Researcher: The target is a Clan AA aspartic protease from Archaea, and the sequence may cover only one domain of it. The starting binder is an antibody Fv, a paired heavy and light variable domain.

Target sequence: MKGFFRLGSPIIELKIEGRKVEALLDTGFNGHILLPNSIIQELGLDQIGISDYVTASGDNSFTKVYAGKILFLEEEIEVPILSTDADFALAGMELFDSCKIMIERKKEIVEVVKSR

Starting antibody, heavy then light chain: VH: EVQLQQSGPELVQPGASVKISCKTSGYNFLYGRIHWVKQSHGKSLEWIGGIKPRYGDASYKQSFKDKATLTVDKSSSTAYMELNSLTSEDSAVYYCATRGYKYWGQGTLVTVSA VL: DILLTQSPAILSVSPGERVSFSCRASQSILIALHWFQQRINGSPRLLIEYANELQSGIPSRFSGSGSGTDFTLTINSVESEDIADYYCQQALTISSTFGSGTKLEIK

Predicted complex (target, then binder):
């Protein structure tokens, strides 16, 4: 899979239930996919859970978890998808669990392949 | 405008089958799941099952696994539910719904004659 | 199976009164509760998603609250068009469950 750079950031294109979605490749995101709520609602993705987390103040917060089939490295896989109110998507480290990621910033190269 | 138009009322005899249609418009039919819901007279709503048109795969409530069959026709953007071996307990209004239950069909009354 | 218990079965109020509908789940469903209105001879209409998210086109007099097992739908000032049955739905699983409903009547 080949990505590209936009404004200095590495981008990959995902196909989520037939919809093309540009996602920031974010090594700081520990999930699979973070997707704008507007796209989740457009696609009618099924909710599979609610994830909770603790804020810095110790308070609980909730985020909705959805399921979606994506075409990734020529395979159709079902993955958990977190929602965001932001207008951009993230692809995170859980999606790349068995992958090599190659980024050459000066050459604007982004490649993702399966690990041996 | 999203619309779900269901087929008209059915009067059928015990032991027969019926096939209800749900024609959709105003959104991408291949997105999401279409749900089917039963409402018996004077009773609450009961989920029967749901189907994803893109994949053609259906899931069912256990009590409806041998009663209902869900299918789709992508070319006409239409979902179908077939009910078999009808009894008086199957007499109800049946709804289709989509987009997380934001849009509902008008309902189809099925009456199984004694 | 997650059971939803709605109470009371019938609410009878005067126009302009504040009314509250109760829904209790047999186990925690976090915030995965939706509220529907169904007028006589009508299809169900989604009012509220995820306990408190008011849907587009629904009057602001409707609101929802709660989490875990106890949930409330509130109409701040009841209008004659609000005469309907009201249902809660658990949406934690795809095989969703509906409550038995509460009928709203206007005196």
């Amino acid at each position: 899979m080949k990505g590209f750079f936009r404004l200095g950031s590495p981008i990959i294109e995902l196909k989520i239930e037939g919809r093309k979605v540009e996602a920031l490749l974010d090594t700081g995101f520990n999930g699979h996919i973070l997707l704008p709520n507007s796209i989740i609602q457009e696609l009618g993705l099924d909710q599979i859970g609610i994830s909770d987390y603790v804020t810095a103040s110790g308070d609980n917060s909730f985020t909705k978890v959805y399921a979606g089939k994506i075409l990734f490295l020529e395979e159709e896989i079902e993955v958990p998808i977190l929602s965001t109110d932001a207008d951009f998507a993230l692809a995170g480290m859980e999606l790349f669990d068995s992958c090599k990621i190659m980024i050459e910033r000066k050459k604007e190269i982004v490649e993702v392949v399966k690990s041996r | 405008e999203v619309q779900l138009q269901q087929s008209g009322p059915e009067l059928v005899q015990p032991g027969a089958s019926v096939k209800i249609s749900c024609k959709t418009s105003g959104y991408n039919f291949l997105y999401g799941r279409i749900h089917w819901v039963k409402q018996s007279h004077g009773k609450s709503l009961e989920w029967i099952g749901g189907i994803k048109p893109r994949y053609g795969d259906a899931s069912y409530k256990q009590s409806f696994k041998d009663k209902a069959t869900l299918t789709v026709d992508k070319s006409s953007s239409t979902a179908y539910m077939e009910l078999n071996s009808l009894t008086s307990e199957d007499s109800a209004v049946y709804y289709c719904a989509t987009r997380g239950y934001k849009y509902w069909g008008q309902g189809t009354l099925v009456t199984v004659s004694a | 199976d997650i059971l939803l218990t709605q109470s009371p079965a019938i609410l009878s109020v005067s126009p302009g009164e504040r009314v509250s509908f109760s829904c209790r789940a047999s186990q925690s469903i976090l915030i995965a509760l939706h509220w529907f209105q169904q007028r006589i001879n009508g299809s169900p209409r989604l009012l509220i998603e995820y306990a408190n998210e008011l849907q587009s086109g629904i009057p602001s007099r409707f609101s929802g609250s709660g989490s875990g097992t106890d949930f409330t739908l509130t109409i701040n000032s009841v209008e004659s068009e609000d005469i309907a049955d009201y249902y809660c739905q658990q949406a934690l699983t795809i095989s969703s469950t509906f409550g038995s409903g509460t009928k709203l009547e206007i005196k």

What does the antibody face on this protein?

Modeller: A mixed surface. A short helix, I40 to L43, runs into a loop at G44 and L45, then a strand from D46 to I50. Around them lie acidic residues (E17, E76, E78), basic ones (R19, K64, K69) and a nonpolar patch that includes F62. Everything here, structures and outcomes alike, is computed; nothing has been measured, so real binding remains unknown. H: marks the heavy chain and L: the light chain, each numbered sequentially.

Researcher: The first candidate has one change, R to V at position H:99, in CDR-H3. How does it compare with the start?

Modeller: It is expected to be a weaker binder, so the start remains the incumbent. H:R99's side chain hydrogen-bonds to the backbone of target Q41 and E42. With valine, the model gives no pose reliable enough to read. A likely reason is that valine's nonpolar side chain cannot make those hydrogen bonds.

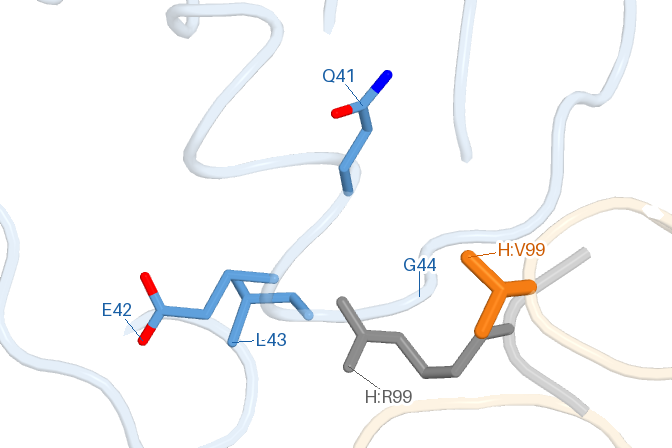
H:R99 in gray and its replacement V99 in orange, with target residues Q41, E42, L43 and G44 in blue. These views use one predicted model apiece and draw its polar contacts as dashes; only those that persist from model to model count as bonds in the text.

Researcher: Next, two changes together: G to P at position H:32, in CDR-H1, and R to W at position H:54, in CDR-H2.

Modeller: This candidate, too, is predicted to be a weaker binder, and the incumbent stays. H:G32 shares a backbone-to-backbone hydrogen bond with target L43, while H:R54 packs against target E17 and hydrogen-bonds to its backbone. No trustworthy pose shows what P32 or W54 does instead. Tryptophan lacks arginine's positive charge, which may matter beside acidic E17, but the two effects can't be separated.

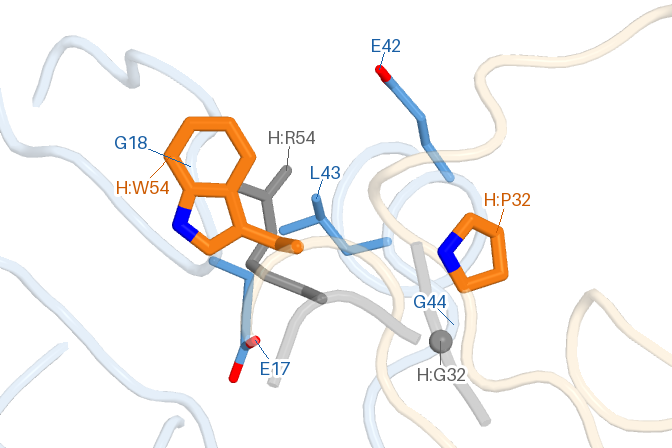
H:R54 to W and H:G32 to P, with target residues E17, G18, E42, L43 and G44.

Researcher: Now three changes: Y to K at position H:55, in CDR-H2; R to N at position H:99; and E to F at position L:53, in CDR-L2.

Modeller: A weaker binder is expected here as well, and the incumbent is unchanged. Before the changes, H:Y55 packs on target K69, H:R99 holds the backbone of target Q41 and E42, and L:E53 forms a salt bridge with target K64. The new contacts can't be read with confidence. One plausible factor is charge: K55 would bring a positive charge towards K69, itself positive.

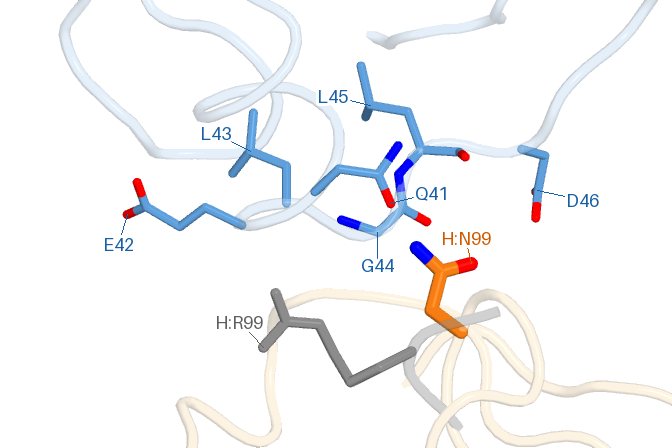
H:R99 to N, laid onto the earlier design's pose, with target residues Q41, E42, L43, G44, L45 and D46.

Researcher: The next candidate combines G to Q at position H:100 and K to R at position H:102, both in CDR-H3, with A to V at position L:51, in CDR-L2.

Modeller: It is expected to be a much stronger binder than the start, and becomes the incumbent with all three changes. H:G100 has no steady target contact; Q100 packs on target G44, and its side chain hydrogen-bonds to the backbone of L45. H:K102 only grazes target Q41, whereas R102 packs on it. L:51 has no steady contact before or after. Elsewhere, H:Y55 now also packs on target E17, L:H34 hydrogen-bonds to target Q47, and L:I94 packs on target I48. Glutamine probably helps by supplying a polar side chain where glycine has none, though the gain belongs to the set.

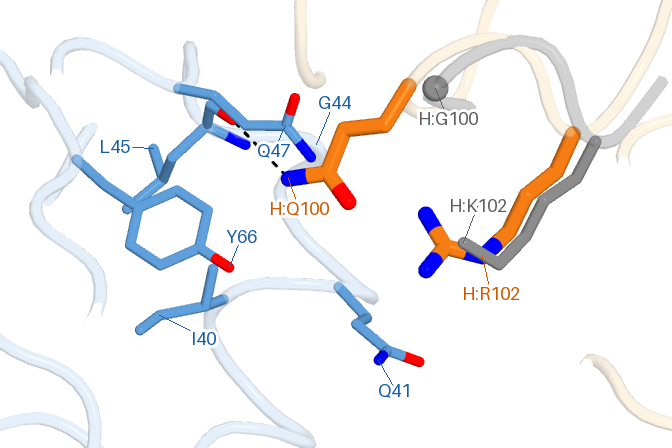
H:G100 to Q and H:K102 to R, with target residues I40, Q41, G44, L45, Q47 and Y66.

Researcher: On that new incumbent, a single change: Y to H at position L:50, in CDR-L2.

Modeller: The prediction is a much weaker binder, so the change is dropped. L:Y50 packs on target Q47, I50 and K64. Histidine's own contacts are unclear, as the model settles on no dependable pose. Histidine is smaller and more polar than tyrosine, so it probably covers this patch less well.

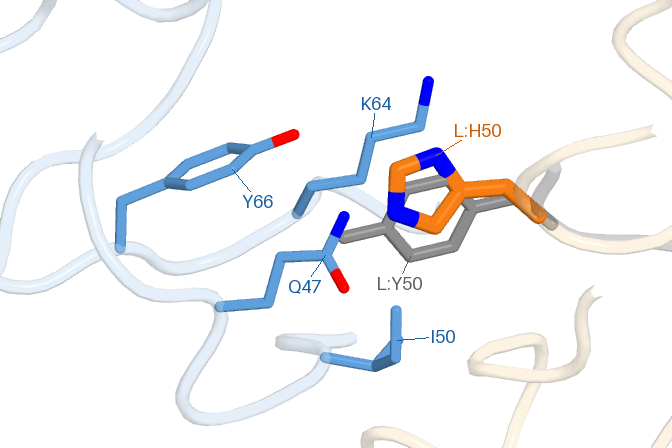
L:Y50 to H, laid onto the earlier design's pose, with target residues Q47, I50, K64 and Y66.

Researcher: Then R to K at position H:33, in CDR-H1, with D to Y at position H:57, in CDR-H2.

Modeller: Much weaker binding is expected, and the incumbent holds. H:R33 packs on target D46 and forms a salt bridge with it; H:D57 forms one with target K69. Neither replacement can be placed confidently. Tyrosine has no negative charge to offer K69, a possible part of the loss, but K33 may contribute too.

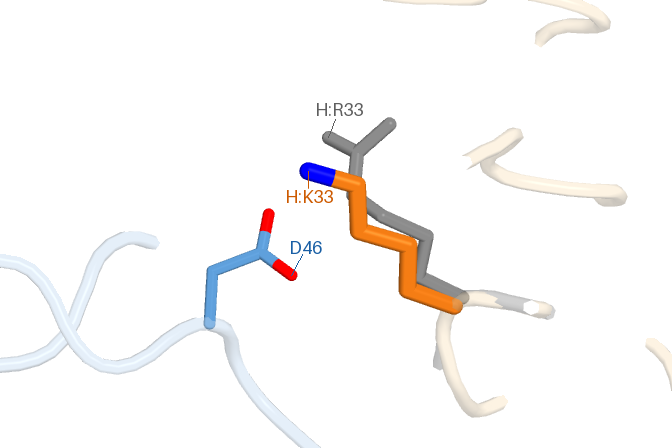
H:R33 to K, laid onto the earlier design's pose, with target residue D46.

Researcher: Another pair in CDR-H2: G to D at position H:56 and D to E at position H:57.

Modeller: This pair is predicted to give a stronger binder, and both changes are carried forward. H:56 has no steady target contact either way. E57 keeps the salt bridge with target K69, but sits near target E78, which is also negative. H:K52 loses a salt bridge with target D46. These contacts don't explain the gain.

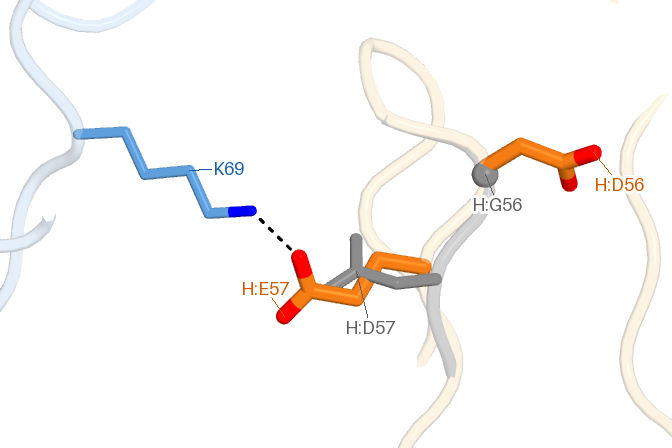
H:D57 to E and H:G56 to D, with target residue K69.

Researcher: A single change next, E to D at position L:49, a framework residue.

Modeller: It is expected to be a much weaker binder, and the incumbent keeps its glutamate. L:E49 hydrogen-bonds to target Q47; D49 makes no steady target contact. The hydrogen bond from L:H34 to Q47 and the packing of H:Q100 on target G44 also go. Aspartate carries the same charge on a shorter side chain, so reach is the likely problem.

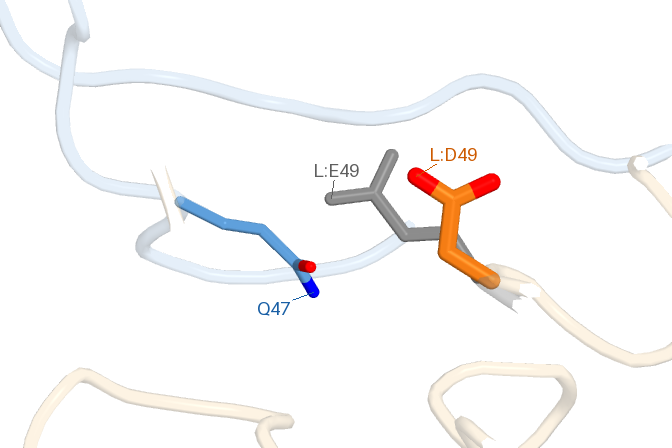
L:E49 to D, with target residue Q47.

Researcher: Two changes in CDR-L2: Y to T at position L:50 and E to L at position L:53.

Modeller: Again, the computed result is a much weaker binder, and neither change is kept. Y50's packing on target Q47, I50 and K64 shrinks to K64 alone, where T50 also makes a hydrogen bond. L53 loses the salt bridge with K64, though L:E49 gains one. Packing by H:Q100 on target G44 and L:L30 on target F62 disappears, as does L:H34's hydrogen bond to Q47. Threonine's small size fits the lost packing, but the pair can't be untangled.

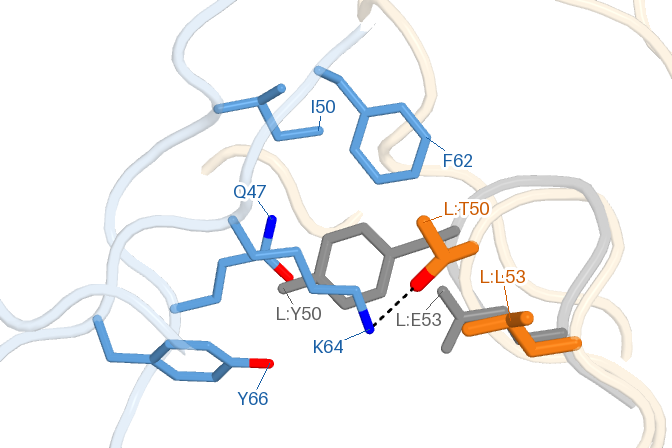
L:Y50 to T and L:E53 to L, with target residues Q47, I50, F62, K64 and Y66.

Researcher: Three changes now: Y to G at position H:31, in CDR-H1; Y to R at position L:50; and A to K at position L:91, in CDR-L3.

Modeller: This one is modelled as a much weaker binder, so the incumbent stays. H:Y31 packs on target E42 and L43, L:Y50 on Q47, I50 and K64, and L:A91 on Q47. What replaces those contacts is uncertain. R50 would place a positive charge near positive K64, a possible contributor.

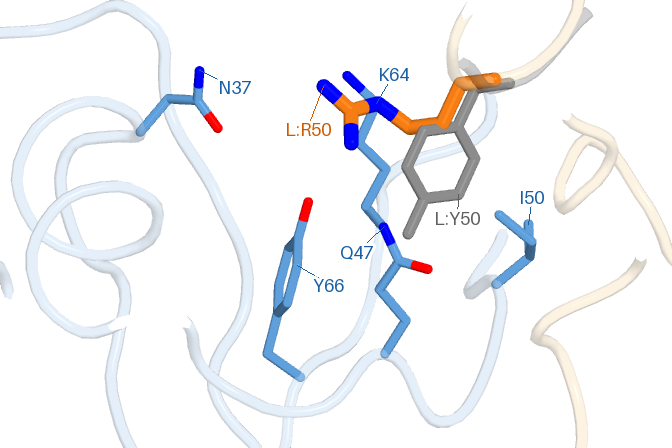
L:Y50 to R, laid onto the earlier design's pose, with target residues N37, Q47, I50, K64 and Y66.

Researcher: Another three: Y to M at position H:31, R to G at position H:33, and L to D at position L:30, in CDR-L1.

Modeller: Expect a much weaker binder, with nothing carried forward. The incumbent has H:Y31 on target E42 and L43, H:R33 paired with target D46, and L:L30 packed on target I50 and F62. The replacements have no pose worth interpreting. Glycine cannot supply the charge that faces D46, which may be one cause among the three.

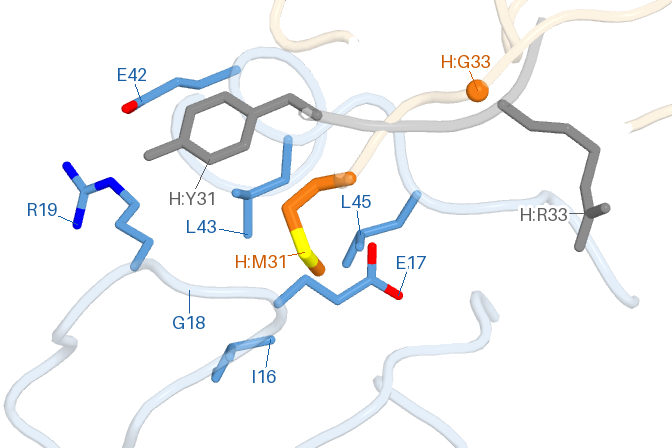
H:Y31 to M and H:R33 to G, laid onto the earlier design's pose, with target residues I16, E17, G18, R19, E42, L43 and L45.

Researcher: Next, Y to V at position L:50 with L to F at position L:92, in CDR-L3.

Modeller: Predicted binding is much weaker, and the incumbent is retained. V50 packs only on target K64, losing Q47 and I50. L:L92 packs on target G49, while F92 makes just slight contact with I48. Hydrogen bonds from L:H34 and L:E49 to Q47 are lost as well. Valine's smaller surface probably accounts for some of this, but F92 may share the blame.

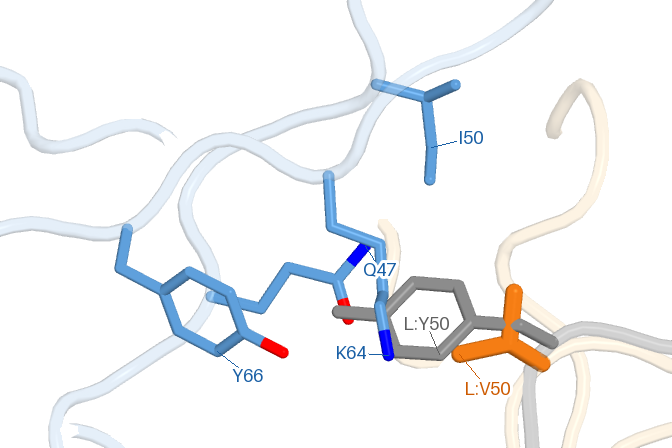
L:Y50 to V, with target residues Q47, I50, K64 and Y66.

Researcher: Then Q to G at position H:100, with A to G at position L:32, in CDR-L1.

Modeller: A weaker binder is expected, so Q100 and A32 remain. G100 loses the packing on target G44 and the hydrogen bond to L45's backbone. L:A32 packs on target I50, but G32 merely brushes it. L:E49 loses its hydrogen bond to target Q47, while L:Y50 gains one to Y66 and L:L92 packs on I50. Both glycines remove side-chain contact, the probable cause, without showing which matters more.

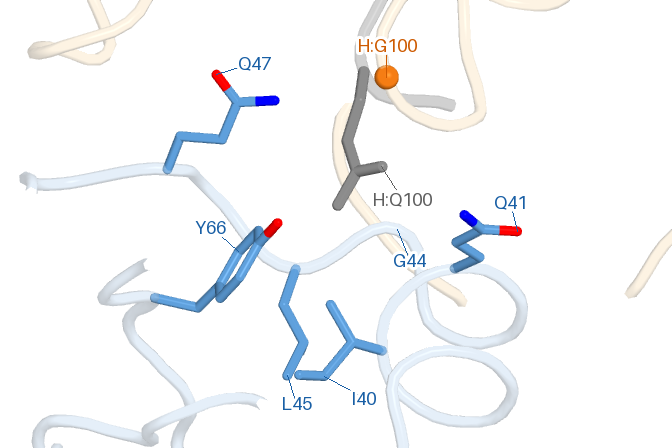
H:Q100 to G, with target residues I40, Q41, G44, L45, Q47 and Y66.

Researcher: The next pair is K to N at position H:52, in CDR-H2, and H to N at position L:34, in CDR-L1.

Modeller: The forecast is a much weaker binder, and the incumbent stands. H:K52 forms a salt bridge with target E17; N52 only skims D46. L:H34's hydrogen bond to target Q47 has no steady replacement. The whole pose shifts: H:R54 gains a salt bridge with E17 and a hydrogen bond to L43's backbone but gives up the one to E17's backbone, H:Y31 moves from E42 towards G44, and H:G32 loses its backbone bond to L43. Asparagine's lack of charge at H:52 may contribute.

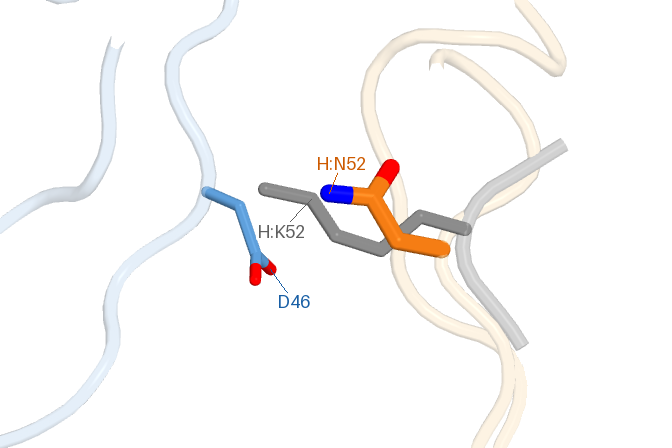
H:K52 to N, with the old binder laid onto the new pose, and target residue D46.

Researcher: One change alone: L to A at position L:92.

Modeller: This candidate is expected to be a stronger binder, and A92 joins the incumbent. L92's packing on target G49 fades to light contact with I48 and G49. Meanwhile, L:A91 gains a backbone-to-backbone hydrogen bond with G49 and H:Q100 packs on target Q47, though L:Y50 no longer does. Perhaps the smaller side chain lets the surrounding contacts settle better.

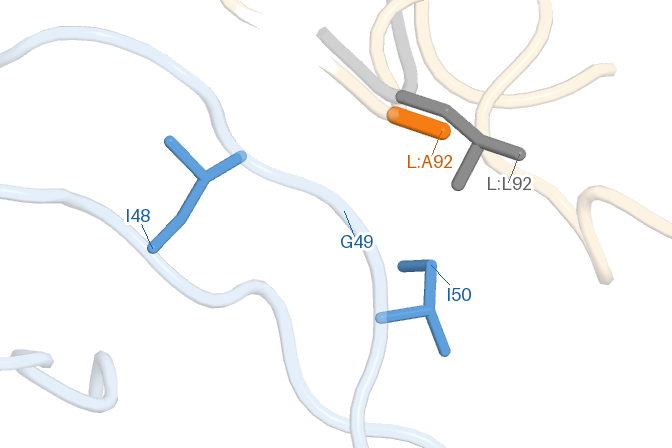
L:L92 to A, with target residues I48, G49 and I50.

Researcher: And Y to N at position H:55 with H to Y at position L:34?

Modeller: Much weaker binding is predicted, and the incumbent is untouched. H:Y55 packs on target E17, K69 and E76; L:H34 packs on and hydrogen-bonds to target Q47. The new pose is too uncertain to read. Asparagine is smaller and lacks an aromatic ring, so lost packing is a reasonable guess, with Y34's share unknown.

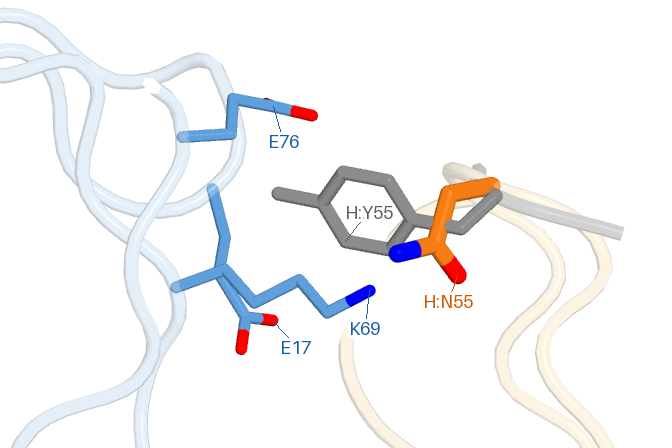
H:Y55 to N, laid onto the earlier design's pose, with target residues E17, K69 and E76.

Researcher: So which design ends up on top?

Modeller: The incumbent carrying Q100, R102, D56 and E57 on the heavy chain and V51 and A92 on the light. It is expected to be a much stronger binder than the start.

Final antibody, heavy then light chain: VH: EVQLQQSGPELVQPGASVKISCKTSGYNFLYGRIHWVKQSHGKSLEWIGGIKPRYDEASYKQSFKDKATLTVDKSSSTAYMELNSLTSEDSAVYYCATRQYRYWGQGTLVTVSA VL: DILLTQSPAILSVSPGERVSFSCRASQSILIALHWFQQRINGSPRLLIEYVNELQSGIPSRFSGSGSGTDFTLTINSVESEDIADYYCQQAATISSTFGSGTKLEIK

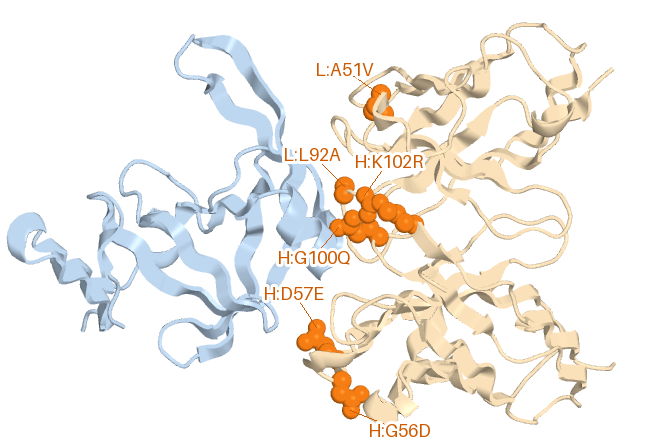
The whole final complex, target in pale blue and binder in pale orange, with side chains that differ from the start as orange spheres.

Researcher: What does this target want from a binder?

Modeller: The predictions favor a large aromatic side chain at L:50, over target I50 and K64: histidine alone is much weaker, and threonine, arginine and valine appear only in much weaker combinations. They favor arginine at H:99 for the helix backbone, and glutamate rather than shorter aspartate at L:49 for Q47. At L:92, small alanine is preferred to leucine.

Other lessons are less certain because changes came together. Keep positive side chains at H:33, H:52 and H:54, facing D46 and E17, with arginine at H:33, since the candidate with lysine there does much worse. Keep acids at H:57 for K69 and L:53 for K64, tyrosines at H:31 and H:55, histidine at L:34, glycine at H:32 and a nonpolar residue at L:30. Glutamine at H:100 looks useful beside G44 and L45. Avoid trading these charged or aromatic side chains for small or mismatched ones, and treat every lesson as a prediction awaiting measurement.